Scientist: The target is cell division protein ZapA from Alphaproteobacteria: MPNVEIEIGGRTYEVACKQGEESYLQAAAKALNTEASALVSQIGRLPEARMLLMAGLMLADRTVSLQERVSAAEARLAELENIPAPKPERVEVPVIPRAVTDSLAELAARTEALAEQVDEKLRSEET

The starting minibinder is: SEPFSPPELVIILKFLMRQRKSSRPDIEAARYALSLIEKAAEEMPPEEMKAILEQAAREFAASN

Predicted starting complex, target first:
């Protein structure tokens, strides 16, 4: 198996790769390094594990944002062509589980509570 | 093992905000991310946490 050298956040890694998949691995590494380079430019050098975690979260955020934009664009295109829009995500999720709905409500309530607790602490610290 | 810095907390908050708006959220990841923010809020001055929350909201709105 050939080893491929990739660079993430100013650090070099050697990764074993199936023959014929080297360019795919390099493209994936470039996407991650785009986020890692921006991170390091903005907030400086980080421990390796922390840098990889933050770059991964930034890439995840971008990925989800792009998926939503693609879905919106596909819906608009179908509307212009007078064809019902395909919803790639909805086709494979026939019923939203009650546990997911309850979890979303829990997360919203906890987020609002956190924001109010911060505001309340600031008010109580004024003399 | 080390506390998250304010820029790191902003990144975590933006991830959480994205998950809450997603049509296909990763609930376990979002729950974990929120727990990290809640723990950080207990360990820092409230004015610092307020600034972090406001910065994350500004950056998230700008990226939508």
């Amino acid at each position: 198996m050939p080893n491929v050298e990739i660079e993430i956040g100013g650090r070099t890694y050697e990764v074993a790769c199936k023959q014929g998949e080297e360019s795919y691995l390099q493209a994936a590494a470039k996407a991650l390094n785009t986020e890692a380079s921006a991170l390091v430019s903005q907030i400086g050098r980080l421990p390796e594990a922390r840098m990889l975690l933050m770059a991964g979260l930034m890439l995840a955020d971008r990925t989800v944002s792009l998926q939503e934009r693609v879905s919106a664009a596909e819906a608009r295109l179908a509307e212009l062509e007078n064809i019902p829009a395909p919803k790639p995500e909805r086709v494979e999720v026939p019923v939203i589980p009650r546990a997911v709905t309850d979890s979303l409500a829990e997360l919203a309530a906890r987020t609002e509570a956190l924001a109010e607790q911060v505001d309340e602490k600031l008010r109580s610290e004024e003399t | 093992s080390e506390p998250f810095s304010p820029p790191e907390l902003v990144i975590i908050l933006k991830f959480l905000m994205r998950q809450r708006k997603s049509s296909r959220p990763d609930i376990e990841a979002a729950r974990y991310a929120l727990s990290l923010i809640e723990k950080a809020a207990e360990e820092m001055p409230p004015e610092e946490m307020k600034a972090i929350l406001e910065q994350a909201a500004r950056e998230f709105a700008a990226s939508n």

Colleague: Every structure and binding outcome here comes from computation rather than experimental measurement.

Scientist: What happens with Phe4Gly and Glu38Leu? The binder's Phe4 rests against ZapA's Arg50, Leu53 and Met54, and its Glu38 forms a salt bridge with ZapA's Arg110.

Colleague: The pair is predicted to weaken binding greatly, and no reliable binding mode emerges. Losing either the aromatic ring or the charge pair could explain that. The starting design remains the parent.

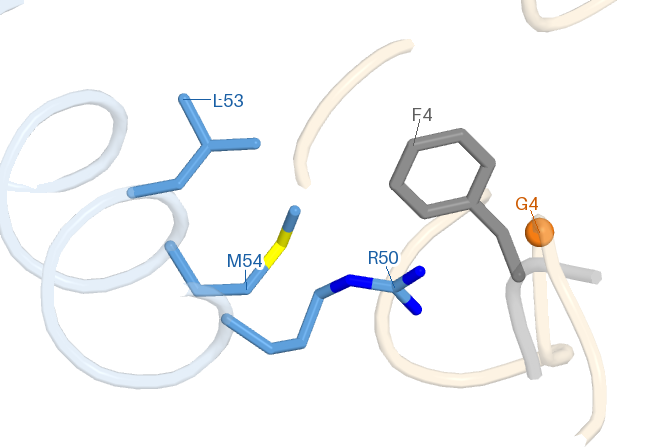
Phe4Gly overlaid on the parent's pose near ZapA's Arg50, Leu53 and Met54, with the old side chain gray, the new one orange and target residues blue. Throughout, dashed lines are the polar contacts of just the one model drawn; the discussion ignores those that don't recur across predictions.

Scientist: And Ile12Leu with Ser22Met? Ile12 in helix 1 contacts the target's Met54, while Ser22, in a loop, grazes its Val64 and Glu68.

Colleague: Predicted affinity is lower, so the parent stays. The binder's placement is uncertain, though leucine's different branching may fit Met54 less well, or methionine may crowd the loop.

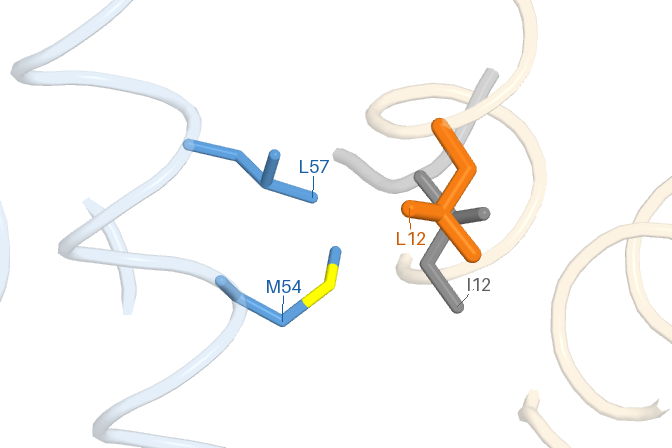
Ile12Leu beside ZapA's Met54 and Leu57.

Scientist: What about Glu8Trp and Glu38Thr? Glu8 touches ZapA's Ile43 and Met54 and pairs with its Arg50, while Glu38 pairs with its Arg110.

Colleague: That is computed to be highly unfavorable, with no dependable pose. Both acids that face these arginines are gone, a plausible cause.

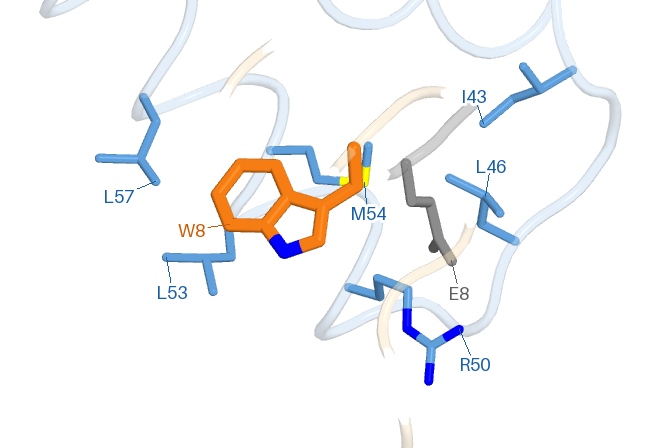
Glu8Trp among ZapA's Ile43, Arg50 and Met54.

Scientist: Take Leu16Asp, Arg24Ala and Glu38Arg. Leu16 brushes the target's Thr111, Arg24 has no lasting contact, and Glu38 has its salt bridge.

Colleague: Together they are predicted to impair binding severely, leaving the complex undefined. An arginine at 38 would probably repel ZapA's Arg110, and aspartate may suit Leu16's helical site poorly.

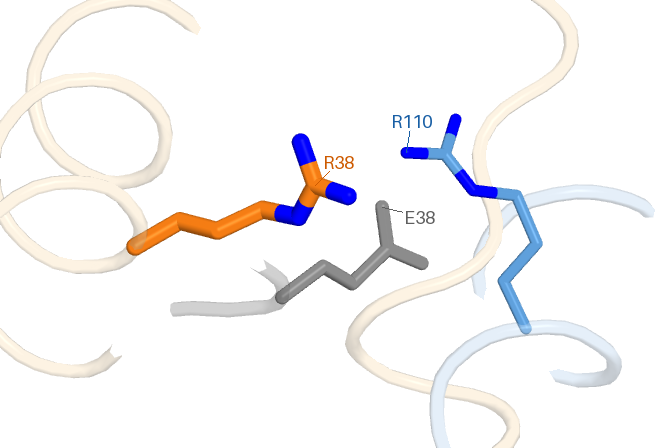
Glu38Arg overlaid on the parent's pose near ZapA's Arg110.

Scientist: How do Glu2Leu, Glu8Met and Ile12Trp fare? Glu2's backbone hydrogen-bonds to ZapA's Arg50, Glu8 pairs with that arginine, and Ile12 meets ZapA's Met54.

Colleague: Predicted affinity is far lower, and the binder finds no clear position. Methionine cannot replace Glu8's charge, and tryptophan may be too bulky at 12.

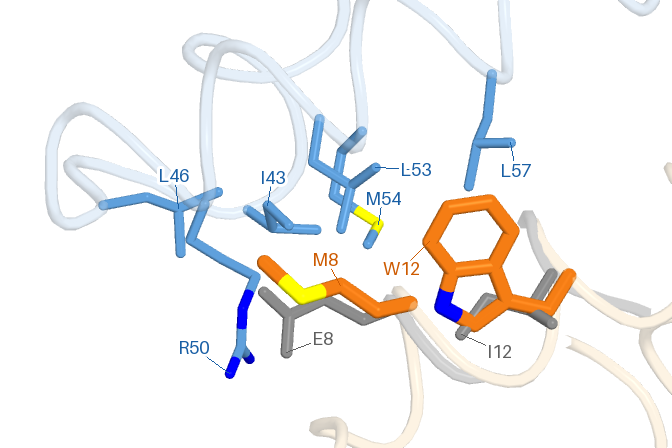
Glu8Met and Ile12Trp overlaid on the parent's pose around ZapA's Arg50, Met54 and Leu57.

Scientist: Consider Glu2Lys, Ile11Val and Ile37Val. Glu2 has that backbone bond, Ile11 lies against the target's Met54 and Met58, and Ile37 against its Leu114.

Colleague: These are predicted to weaken binding sharply, again without a trustworthy pose. Each valine removes a carbon from a hydrophobic contact, and lysine brings positive charge near ZapA's Arg50. Any of them could contribute.

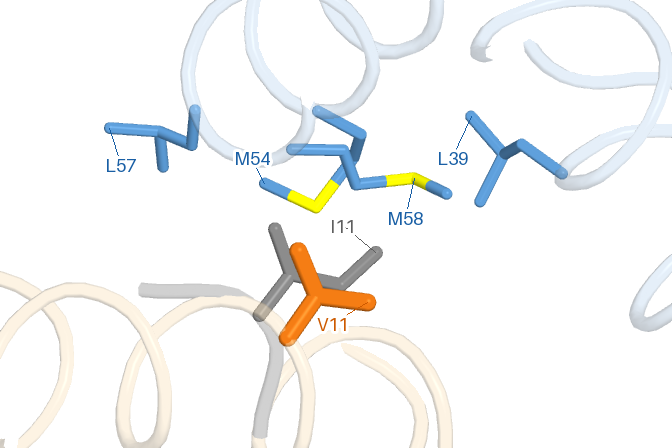
Ile11Val near ZapA's Leu39, Met54 and Met58.

Scientist: What of Leu16Asp with Glu47Arg? Leu16 skims ZapA's Thr111, and Glu47 in helix 3 sits near the like charge of ZapA's Glu125.

Colleague: The combination is computed to be very unfavorable, and its placement is unresolved. Arginine should relieve the repulsion, so suspicion falls on aspartate, a poor helix former. The parent is still the starting design.

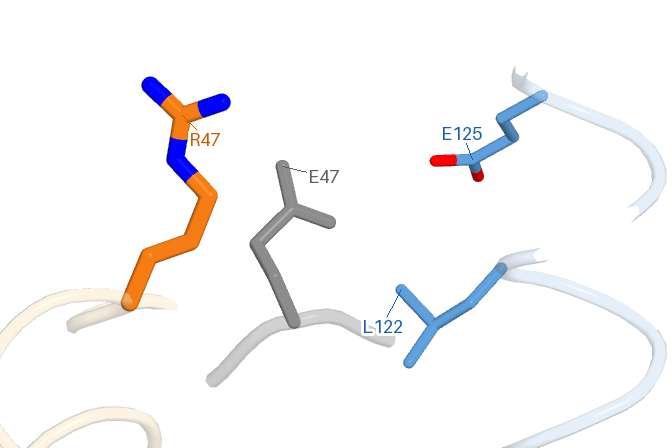
Glu47Arg overlaid on the parent's pose near ZapA's Leu122 and Glu125.

Scientist: And Gln19Arg with Arg31Tyr? Gln19 just reaches the target's Val64. Arg31 hydrogen-bonds to its Ser103 and pairs with its Glu106, but lies near its Arg110.

Colleague: Predicted affinity is much lower, with no convincing pose. Arg31's polar contacts may outweigh the nearby repulsion, though the new charge at 19 could also matter.

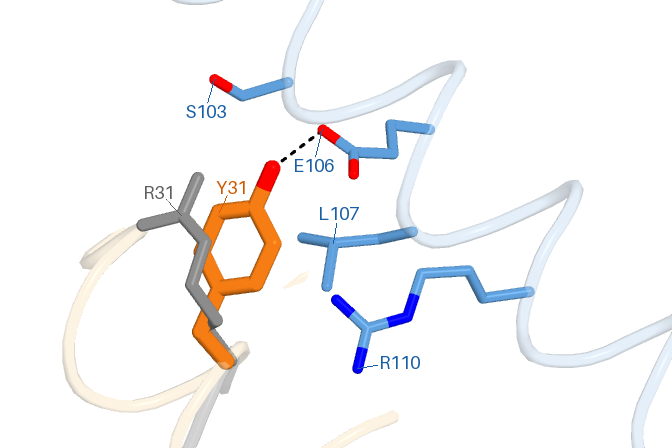
Arg31Tyr near ZapA's Ser103, Glu106 and Arg110.

Scientist: What do Ala29Leu and Ala30Trp do in helix 2? Ala29 has no regular contact, and Ala30 grazes ZapA's Leu107.

Colleague: They are predicted to improve binding, and this design becomes the parent. Leu29 reaches ZapA's Leu57, and Trp30 lies against its Leu107 and Ala108. The larger side chains probably fill hydrophobic space that alanine leaves open. The binder's Phe15, Arg20 and Arg31 also gain contacts, while its Pro46 loses one.

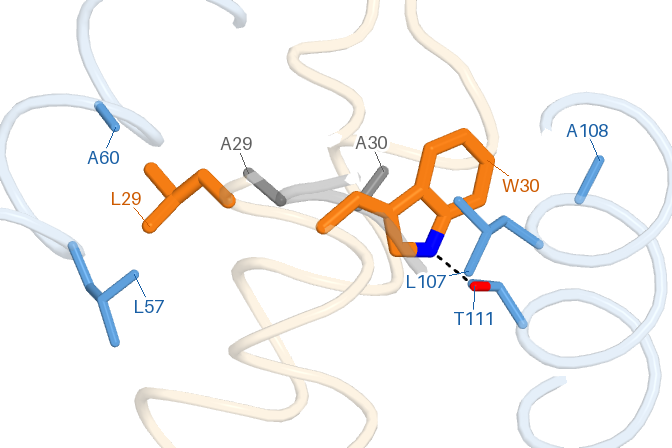
Ala29Leu and Ala30Trp with ZapA's Leu57, Leu107 and Ala108.

Scientist: How about Glu2Tyr with Glu47Arg? Glu2 bonds through its backbone to the target's Arg50, and Glu47 has no persistent contact in this parent.

Colleague: This pair is predicted to strengthen binding, so both are carried forward. Tyr2 keeps the backbone bond, and Arg47 forms a salt bridge with ZapA's Glu126. Positive charge plausibly suits that acidic end of the target. It also points toward Leu16Asp as the earlier problem, although the parent differs.

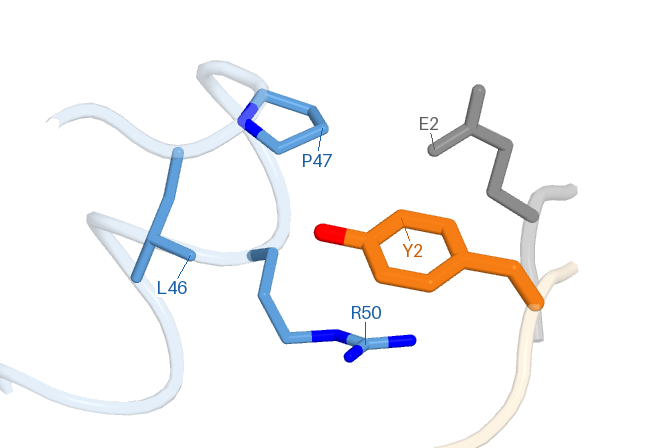
Glu2Tyr beside ZapA's Leu46, Pro47 and Arg50.

Scientist: Take Phe4Met, Arg18Tyr and Gln19Trp. Phe4 covers ZapA's Arg50, Leu53 and Met54. Arg18 pairs with its Asp61 and touches its Val64 and Ser65, and Gln19 brushes that valine.

Colleague: The trio is predicted to impair binding heavily, and no credible pose remains. Losing the ring at 4, losing the salt bridge and crowding two aromatics together are all possible causes.

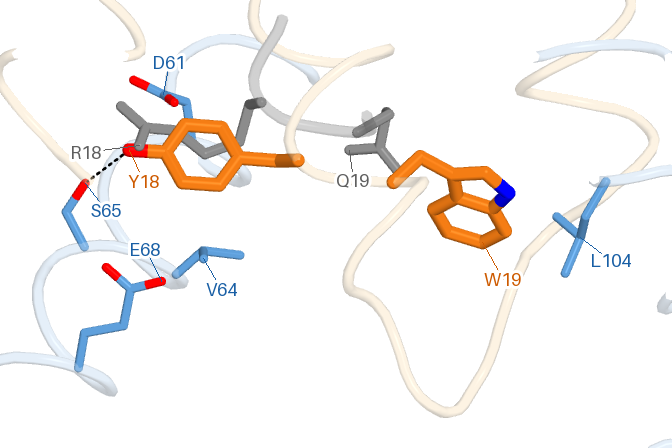
Arg18Tyr and Gln19Trp near ZapA's Asp61, Val64 and Ser65.

Scientist: What about Ile27Val and Trp30Ala? Ile27 contacts the target's Val100, Ser103 and Leu104. Trp30 contacts its Leu107 and Ala108 and hydrogen-bonds to its Thr111.

Colleague: Predicted affinity is lower, and the parent stays. Val27 no longer reaches ZapA's Val100, and Ala30 only grazes its Leu107. The binder's Arg31 gains a salt bridge while its Arg20 loses one. Bulk seems useful here, though the two mutations cannot be separated.

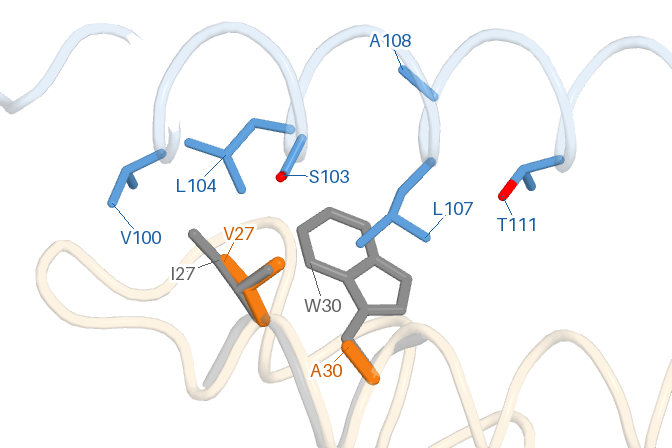
Ile27Val and Trp30Ala facing ZapA's Val100, Leu104, Leu107 and Thr111.

Scientist: And two loop mutations, Pro3Arg and Ser23His? Pro3 lightly touches ZapA's Arg50, and Ser23 its Glu68.

Colleague: They are computed to be strongly unfavorable, leaving the pose in doubt. Such faint contacts don't explain that, though charge repulsion at 3 or altered loop shapes might.

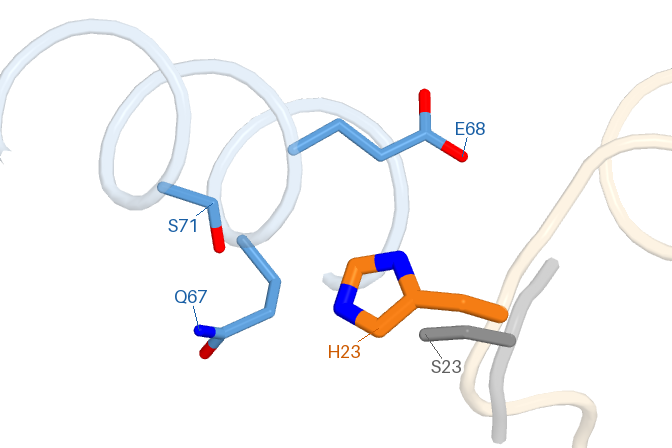
Ser23His near ZapA's Gln67, Glu68 and Ser71.

Scientist: What happens with Tyr32Asp and Glu38Gln? Tyr32 leans on the target's Leu53, and Glu38 pairs with its Arg110.

Colleague: Predicted affinity is far lower, with no well-defined complex. Aspartate is a poor partner for leucine, and glutamine keeps glutamate's shape without its charge. Every replacement of Glu38 so far accompanies a large predicted loss, but always alongside other mutations.

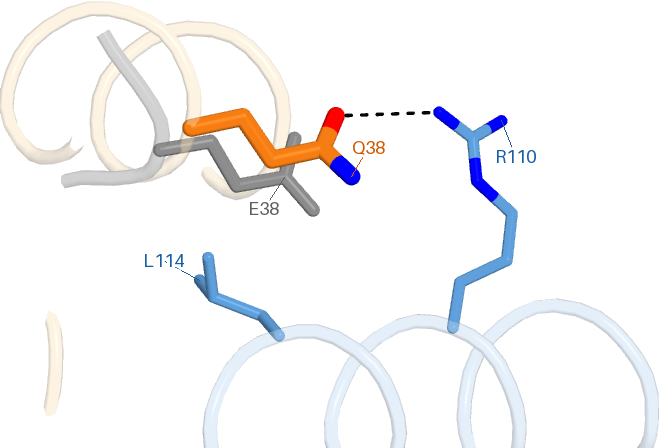
Glu38Gln beside ZapA's Arg110 and Leu114.

Scientist: Consider Pro6Ala, Gln19Met and Arg20Leu in helix 1. Pro6 has no stable contact, Gln19 skims ZapA's Val64, and Arg20 forms a salt bridge with its Glu112.

Colleague: The set is computed to be favorable and becomes the parent. Met19 settles against ZapA's Val64, Leu20 meets its Ala108, Thr111 and Glu112, and Ala6 still has no regular partner. The added nonpolar contact probably more than repays the lost salt bridge.

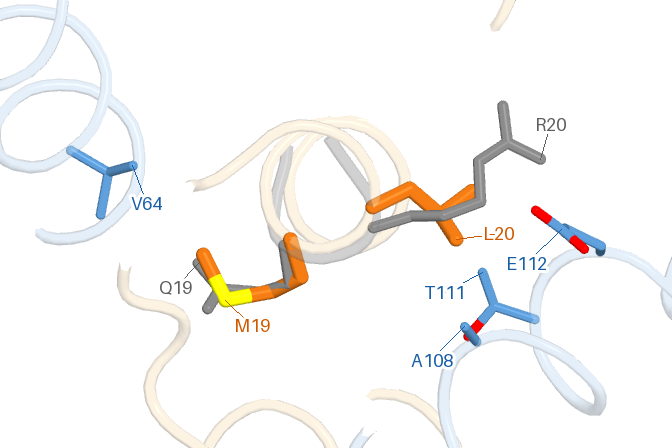
Gln19Met and Arg20Leu with ZapA's Val64, Ala108, Thr111 and Glu112.

Scientist: How do Leu34Lys and Arg47Tyr fare? Leu34 nestles among the target's Arg110, Thr111 and Leu114, and Arg47 now rests on its Leu122.

Colleague: They are predicted to weaken binding greatly, so neither is kept. Neither new residue holds a contact, and the binder shifts, with its Leu20 losing its partners and its Ser22 gaining a hydrogen bond to ZapA's Glu68. Lysine likely suits a largely nonpolar site beside an arginine poorly.

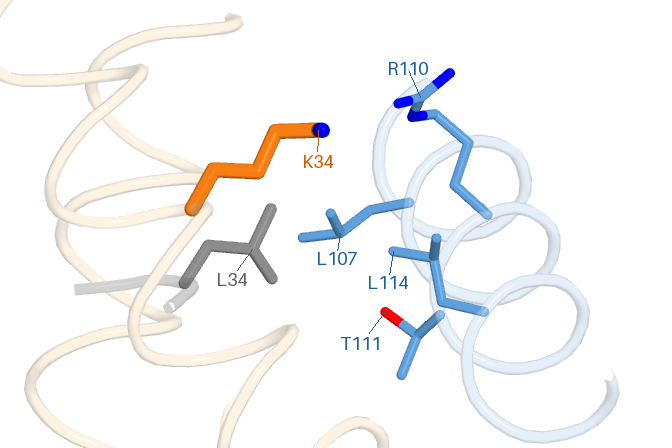
Leu34Lys near ZapA's Leu107, Arg110, Thr111 and Leu114.

Scientist: What of Tyr2Asp, Met17Phe and Ala57Arg? Tyr2 touches ZapA's Pro47 and bonds through its backbone to ZapA's Arg50. The binder's Met17 and Ala57 have no consistent contacts.

Colleague: Predicted affinity is higher, making this the parent. Asp2 keeps only the backbone bond, and neither Phe17 nor Arg57 engages the target. The contacts don't explain the gain, though an acid near ZapA's Arg50 or a steadier binder fold might help.

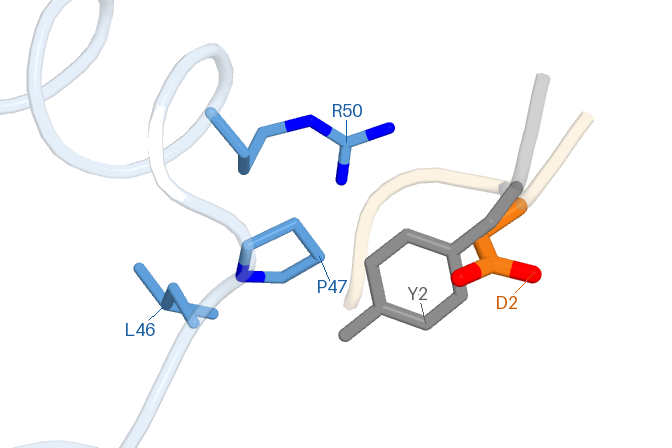
Tyr2Asp beside ZapA's Leu46, Pro47 and Arg50.

Scientist: And Lys14Pro with Pro25Ser? Lys14 brushes the target's Asp61, and Pro25, in a loop, sits against its Leu104.

Colleague: The pair is predicted to impair binding, and the parent stays. Both positions lose contact. The binder's Phe15 leaves ZapA's Leu57 and Ala60, and its Ile11 trades ZapA's Met58 for Leu39, while its Pro3 and Glu8 gain contacts. Proline may distort helix 1, and serine offers leucine little nonpolar surface.

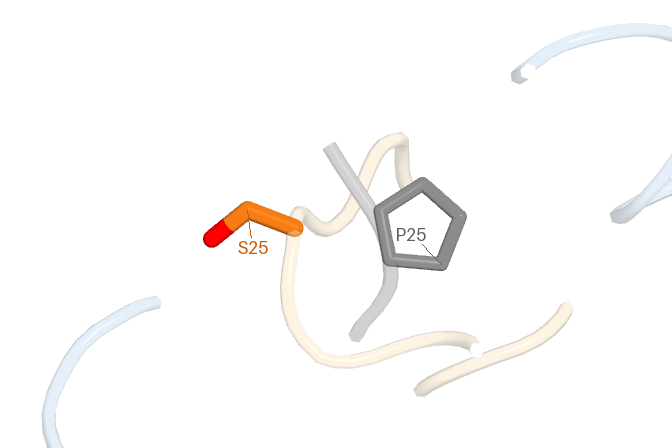
Pro25Ser, with the parent overlaid on the new pose and no target residue close enough to draw.

Scientist: Which design is best overall?

Colleague: The current parent, whose predicted affinity is far higher than the starting design's and whose interface is confidently modelled. It carries Glu2Asp, Pro6Ala, Met17Phe, Gln19Met, Arg20Leu, Ala29Leu, Ala30Trp, Glu47Arg and Ala57Arg.

Its sequence is: SDPFSAPELVIILKFLFRMLKSSRPDIELWRYALSLIEKAAEEMPPREMKAILEQARREFAASN

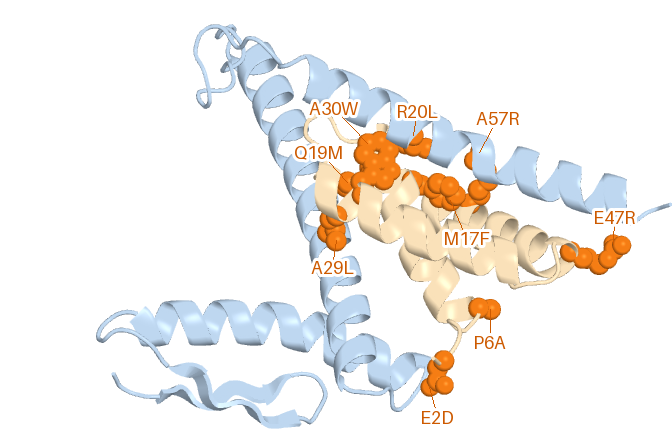
The whole final complex, with ZapA pale blue, the binder pale orange and side chains that differ from the start as orange spheres.

Scientist: So what does ZapA want from a binder?

Colleague: The predictions favor hydrophobic coverage of two helical stretches. The binder's Phe4, Ile11, Ile12, Phe15, Met19, Leu29 and Tyr32 cover ZapA from Leu53 to Val64. Its Leu20, Pro25, Ile27, Trp30, Leu34 and Ile37 cover Val100 to Leu114, with helix 3 extending the contact to ZapA's Val118 and Leu122. Larger nonpolar side chains look useful at binder positions 29 and 30, as do methionine at 19 and leucine at 20.

They also favor complementary charges: binder acids at 8 and 38 for ZapA's Arg50 and Arg110, and binder bases at 18 and 50 for its Asp61 and Asp119. Position 2 bonds through its backbone and accepts quite different side chains.

The predictions argue against removing those charge pairs, shrinking hydrophobic contacts, charging binder positions 16, 32 or 34, and putting proline in the middle of helix 1. Since every design combines mutations, each single-position preference remains an inference.